Designing a minibinder against the arsenic resistance repressor ArsR

The binder covers a surface of ArsR built from helices and a neighbouring strand and loops, where positively charged and polar side chains lie among small nonpolar patches. The target, a repressor of the arsenic resistance operon, comes from the Terrabacteria group. All structures and binding outcomes here come from computation, not from experiment.

Target sequence: MSIQTDVDISGTAAGLKALGDPVRLRLLQELAGRPGGESCVCDLLELFDLSQPTISHHLKVLRGAGLVVSERRGTWMYYRVVTDAVRQLSDALRAMAVVSGSVEECR

Starting binder, 80 residues: MKEYEVVFFDKNDNEYKVELGSDKDEDLEKIEEFLEKIGKKNVKGFFMTDLGSDDEDDEFDEKDEKYANELYEKIKELLQ

This is the structural model for those sequences.
Amino acid sequence: MSIQTDVDISGTAAGLKALGDPVRLRLLQELAGRPGGESCVCDLLELFDLSQPTISHHLKVLRGAGLVVSERRGTWMYYRVVTDAVRQLSDALRAMAVVSGSVEECR
Amino acid sequence: MKEYEVVFFDKNDNEYKVELGSDKDEDLEKIEEFLEKIGKKNVKGFFMTDLGSDDEDDEFDEKDEKYANELYEKIKELLQ
Repeated sequence: MSIQTDVDISGTAAGLKALGDPVRLRLLQELAGRPGGESCVCDLLELFDLSQPTISHHLKVLRGAGLVVSERRGTWMYYRVVTDAVRQLSDALRAMAVVSGSVEECR
Repeated sequence: MKEYEVVFFDKNDNEYKVELGSDKDEDLEKIEEFLEKIGKKNVKGFFMTDLGSDDEDDEFDEKDEKYANELYEKIKELLQ
């Protein structure tokens, strides 16, 4: 299925809702800026003045929306951005930013 | 009635999972009993995750956050 054939309204809304929180948006930003788009929770805790259970909850919400995946590596949880999912959100919003060149009357 | 999972690791990277979310006294009893069983000096680390639905209605409100943070800090204190 082409990533450009149809806007998945339900999936797009879920993704946008998950990112509609400053902490979760910043978490995604931090992950995306790291090598491989991934980080251990320990490094994320150093950047946020939040407890481990709170950070873990926010990451769980992002994972539930399909924006990150998680993996246990020894004693540490690692999270990685799902770049295709983020790209699909970007494409969906970009499609709405393209306005028709002529005025059309809806009747 | 929010549920939680705490994963403890020993120095050999063995995992031990403890499910919580009954009430504070029962949760602390479970943790203390577990730490006594394996020896708290054998615990290399732990992390805590709220359990529940993967849909957005699985909210983590201020009350849930406070409880989880208090339990997390208590576990850290027990491991000191």

At the start, the binder's third strand and second helix lie against the target's Ser51 to Thr54. Binder Asp50 and Asp58 form salt bridges with target Lys60, and binder Glu15 forms one with target Arg72. Each step mutates the binder that is the running best and is compared with it.

Step 1. With E56Y/F60M/D61S, computed binding goes up. Binder Glu56, in a loop, only grazes target Lys17, whereas the tyrosine packs against target Ala14, Lys17 and Ala65. A ring suits the alanine methyl groups and the nonpolar stem of a lysine. Binder Met60 keeps the phenylalanine's contact with target His57 but not with Thr54, and position 61 stays clear of the target. Binder Asp54 also gains a salt bridge with target Arg63. The tyrosine is a plausible contributor, although the mutations are not separated. All three carry forward.

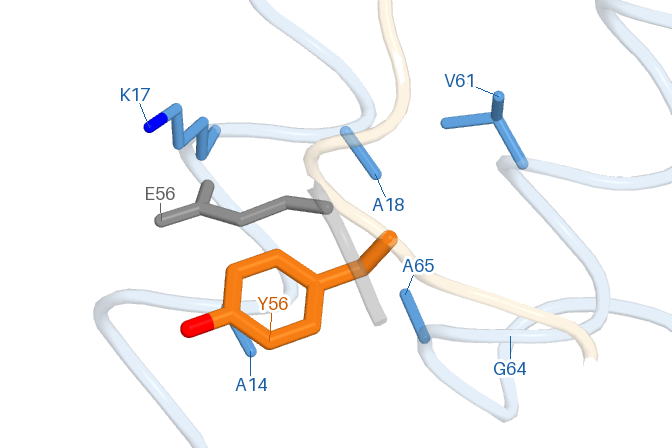
E56Y beside target Ala14, Lys17 and Ala65, with the old side chain gray, the new one orange and target residues blue. Throughout, dashed lines are the polar contacts of just the one model drawn; the text follows the consensus of the predictions, so the two can differ.

Step 2. F47I/D50S/D55T/D58Q is a far poorer predicted binder. The model cannot place it reliably, so only the old contacts are informative. Binder Asp50 bonds to target His57 and Lys60, and binder Asp58 lies against that histidine, while Phe47 and Asp55 make only glancing contacts. Removing three negative charges near a basic surface may be the cause, but no single mutation can be blamed.

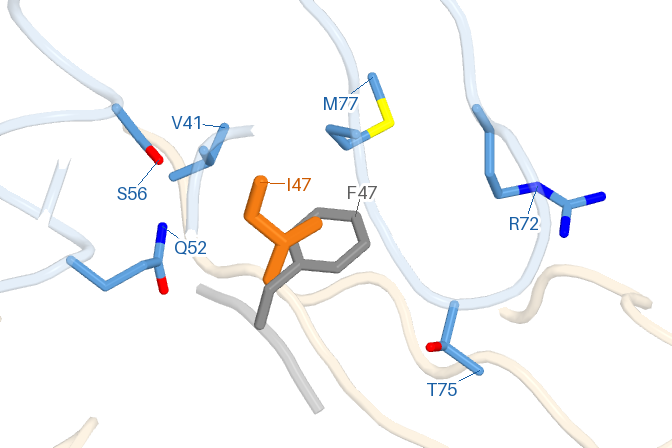
F47I with target Gln52, Arg72, Thr75 and Met77.

Step 3. Computed binding goes down with D54I/Y56F/M60F/Y72H. Binder Ile54 touches target Gly64 but cannot reproduce the aspartate's salt bridge with Arg63. The other replacements keep similar contacts: Phe56 packs around target Ala14 and Lys17, Phe60 meets target His57, and His72 stays on target Gln52 and Pro53, adding a hydrogen bond to the glutamine. The missing charge pair is a likely cost.

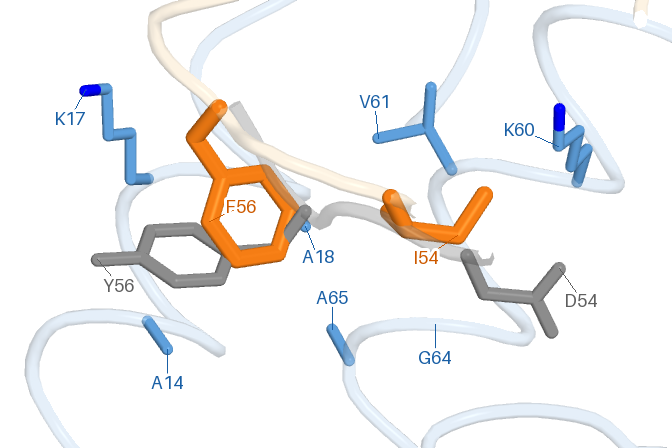
Y56F and D54I near target Ala14, Lys17, Lys60 and Gly64, with the old binder laid onto the new pose.

Step 4. E15D/D54G/E65L/A68P gives a poorer predicted binder. Binder Asp15 still pairs with target Arg72, but Gly54 has no side chain to offer target Arg63. Binder Leu65 trades a hydrogen bond to target Thr54 for packing alone, and Pro68 may strain the binder's second helix. Binder Tyr56 also loses both target alanines, suggesting that the loop has shifted.

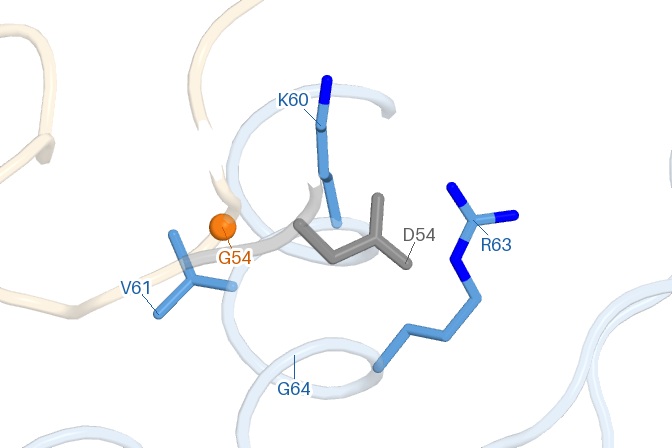
D54G beside target Lys60, Val61, Arg63 and Gly64.

Step 5. D50E/Y56E/M60F/N69I sends computed binding down. Back as glutamate, binder position 56 has no lasting contact. Binder Ile69 touches target Ser51 but cannot make the asparagine's hydrogen bonds to Ser51 and Thr54. Binder Glu50 and Phe60 both still reach target His57. Losing the ring's packing could explain the decline, but a combined result says little about each mutation.

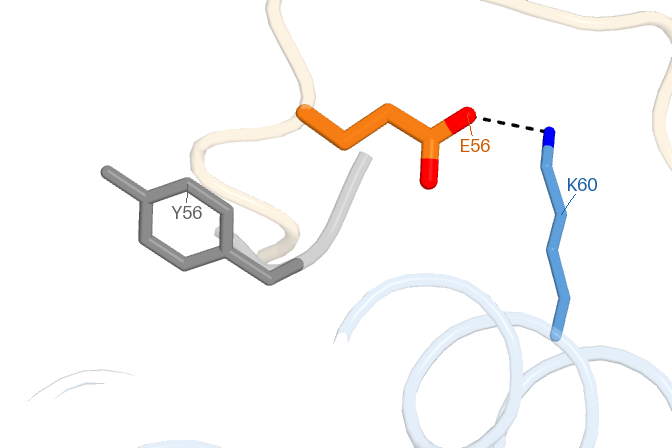
Y56E with target Lys60, the old binder laid onto the new pose.

Step 6. F47Y leaves computed binding about level. On the binder's third strand, either ring merely skims target Gln52, Arg72 and Met77, and the added hydroxyl finds no steady partner. The running best keeps phenylalanine.

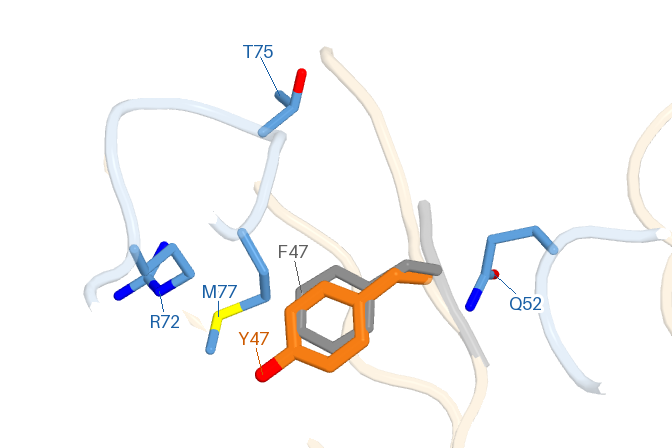
F47Y among target Gln52, Arg72, Thr75 and Met77.

Step 7. D50E alone makes a far better predicted binder. This third-strand residue keeps its hydrogen bond to target His57 and now packs against target Lys60, giving up its salt bridge and backbone hydrogen bond to that lysine. Binder Asp54 takes up a salt bridge with Lys60, and binder Ser53 adds a backbone hydrogen bond to it. The extra methylene group may let the adjoining loop settle more favorably around the lysine. Glu50 carries forward, which shows how a helpful mutation can hide in a losing set such as step 5.

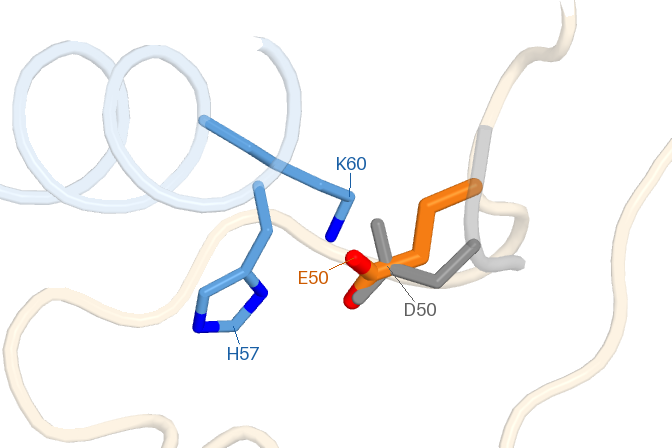
D50E with target His57 and Lys60.

Step 8. Under D54R, computed binding goes down sharply. Binder Asp54 pairs with both Lys60 and Arg63 of the target, while the arginine holds no steady contact. Reversing the charge probably turns attraction into repulsion. This single mutation supports the reading of steps 3 and 4, which also remove the aspartate.

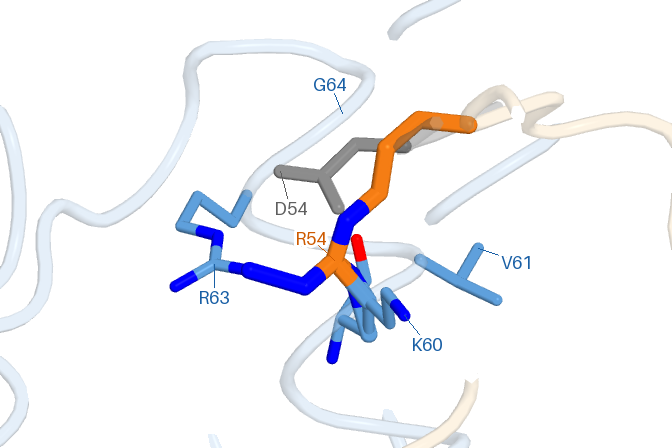
D54R facing target Lys60 and Arg63.

Step 9. K2T/D55L/M60H/N69T is a much poorer predicted binder, with no dependable placement on the target. The mutations replace binder Met60, which in the running best rests on target Thr54 and His57, and binder Asn69, which hydrogen-bonds to target Ser51 and Thr54. Binder Lys2 and Asp55 touch only lightly. Their separate effects cannot be told apart.

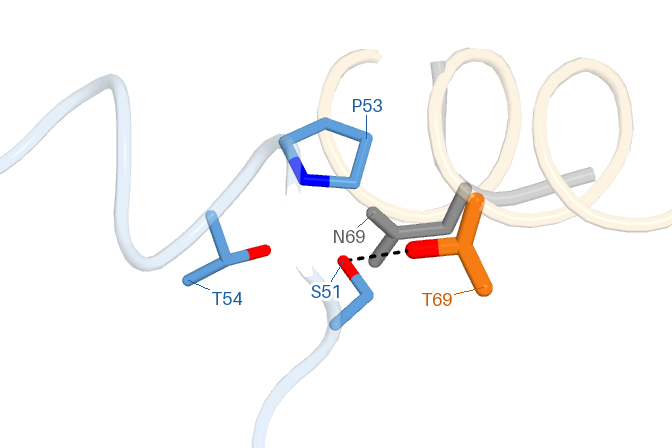
N69T near target Ser51, Pro53 and Thr54.

Step 10. E59R drives computed binding steeply down. Both side chains at this binder loop position only brush target His57, so the contacts do not explain the result. Longer-range repulsion from the basic surface, or a change in loop shape, is possible.

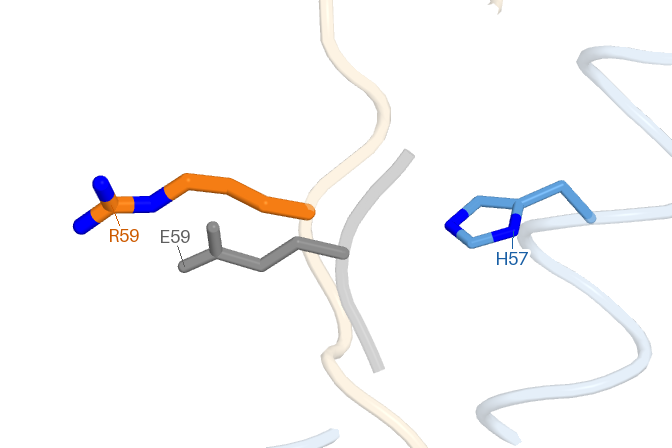
E59R near target His57.

Step 11. M60S yields a poorer predicted binder. Binder Met60 packs on both Thr54 and His57 of the target, whereas serine reaches only the histidine. The short, polar side chain probably covers too little of this helix face.

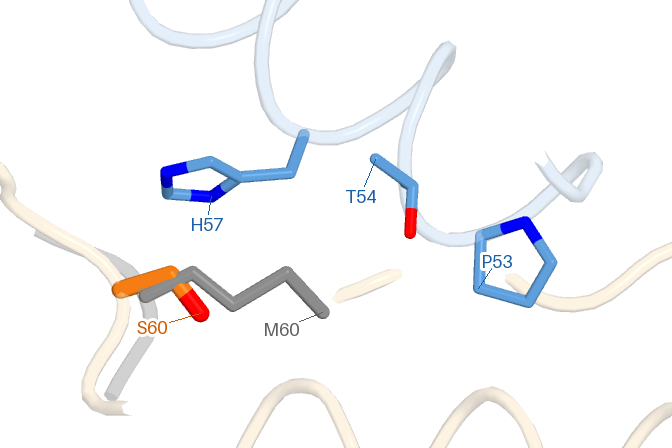
M60S beside target Pro53, Thr54 and His57.

Step 12. Computed binding goes far down with D13L/F47Q/D55L. Binder Leu13 gains packing on target Gly74. Binder Gln47 gives up the ring's contacts with target Arg72 and Met77, instead touching Gln52 and hydrogen-bonding to the backbone of Thr75. Binder Leu55 makes no steady contact, and its neighbour Tyr56 leaves target Ala14, Lys17 and Ala65. The new contacts apparently cannot offset the lost packing and the two lost negative charges.

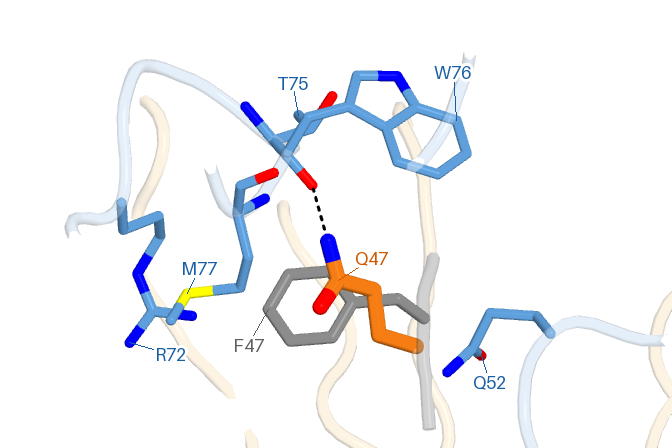
F47Q among target Gln52, Arg72, Thr75 and Met77.

Step 13. K24I/G45A/S53E/N69K is a better predicted binder. Binder Ala45 adds a methyl group that packs on target Thr75, where glycine made no steady contact. Binder Glu53 keeps the backbone hydrogen bond to target Lys60 and brings another negative charge near it, while binder Asp57 gains a salt bridge with target Lys17. Binder Lys69 trades the asparagine's hydrogen bonds for packing on target Ser51, and position 24 remains off the interface. Credit cannot be divided, and all four mutations carry forward.

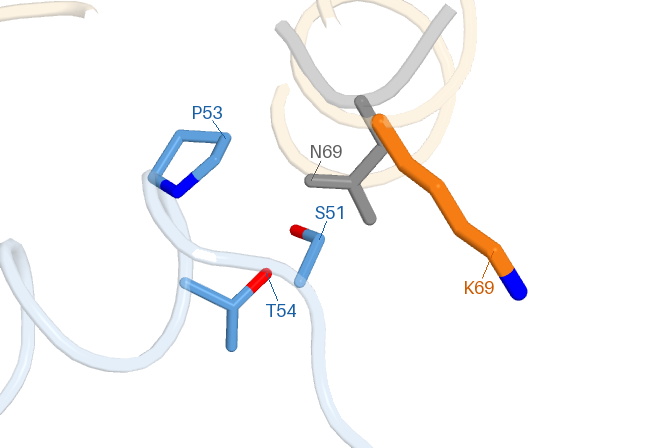
N69K with target Ser51, Pro53 and Thr54.

Step 14. Computed binding holds roughly steady with Y72H. From the binder's second helix, histidine packs on target Gln52 and Pro53 just as tyrosine does, suggesting that either flat ring serves. Tyrosine stays.

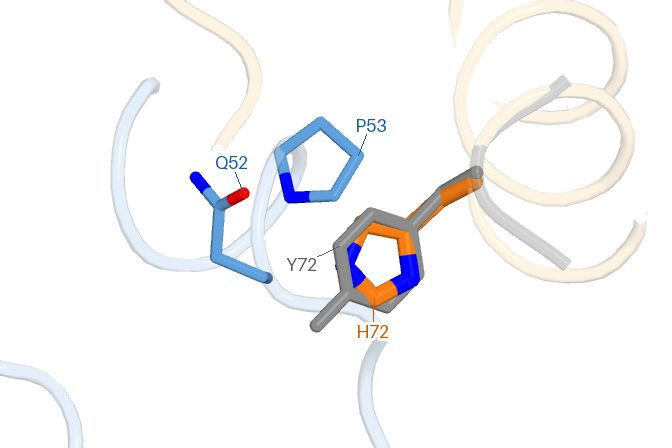
Y72H against target Gln52 and Pro53.

Step 15. F47Y, now on the newer running best, is neither a better nor a poorer predicted binder. Binder Phe47 packs on target Arg72 and Thr75, and tyrosine touches them more lightly, at no evident cost. Phenylalanine is retained.

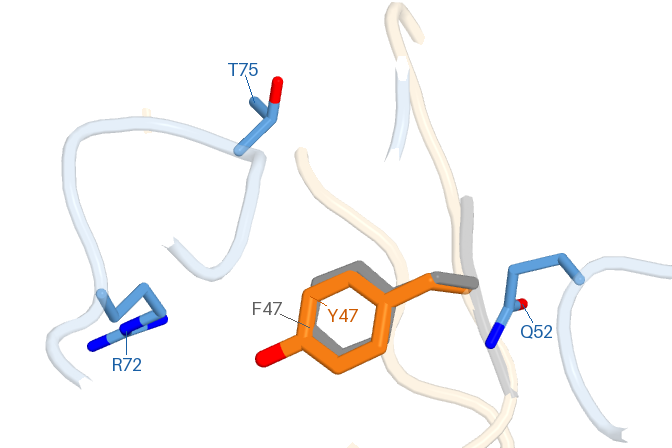
F47Y near target Gln52, Arg72 and Thr75.

Step 16. S22Q leaves computed binding essentially unchanged. Neither side chain in this binder loop makes steady contact with the target, which fits the neutral result. The mutation is not kept.

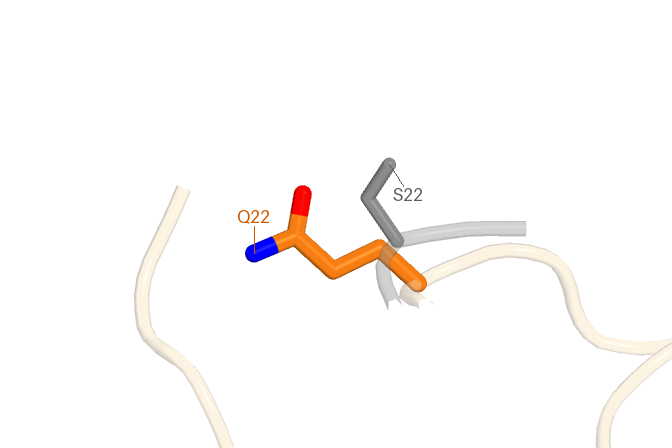
S22Q, with no target residue close enough to be drawn.

The best design overall comes from step 13 and carries K24I/G45A/D50E/S53E/E56Y/F60M/D61S/N69K. It is a far better predicted binder than the start, with a confidently modelled interface.

Final binder: MKEYEVVFFDKNDNEYKVELGSDIDEDLEKIEEFLEKIGKKNVKAFFMTELGEDDYDDEMSEKDEKYAKELYEKIKELLQ

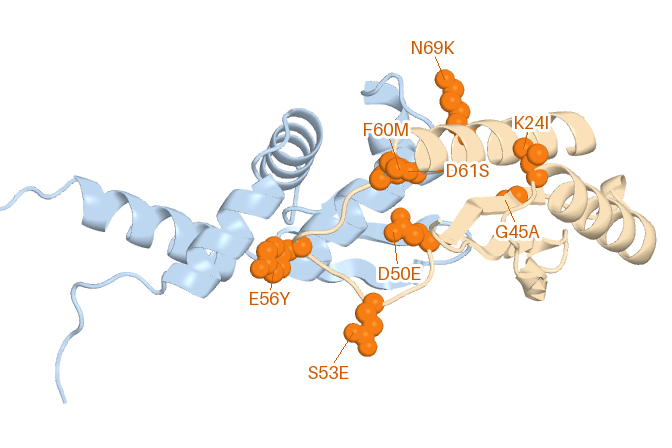
The whole final complex, with the target pale blue, the binder pale orange and side chains that differ from the start as orange spheres.

The predictions favor an acidic strand end and loop facing the target's His57, Lys60 and Arg63. The clearest evidence is for glutamate at binder position 50, aspartate at 54 and a side chain larger than serine, such as methionine, at 60. An aromatic ring at binder position 56 appears to suit target Ala14, Lys17 and Ala65, although it is never tested alone.

Around this centre, the favored design places a ring at binder position 72 on target Gln52 and Pro53, where tyrosine and histidine serve alike. Phenylalanine or tyrosine fits at 47, near target Arg72 and Thr75, with binder Ala45 touching the threonine and Glu15 pairing with the arginine. The predictions disfavor arginine at binder positions 54 and 59. Every variant that replaces binder Asp54 or Asp55 also fares worse, though Asp55 changes only alongside other residues, so this loop's negative charges are best preserved even where they make little direct contact.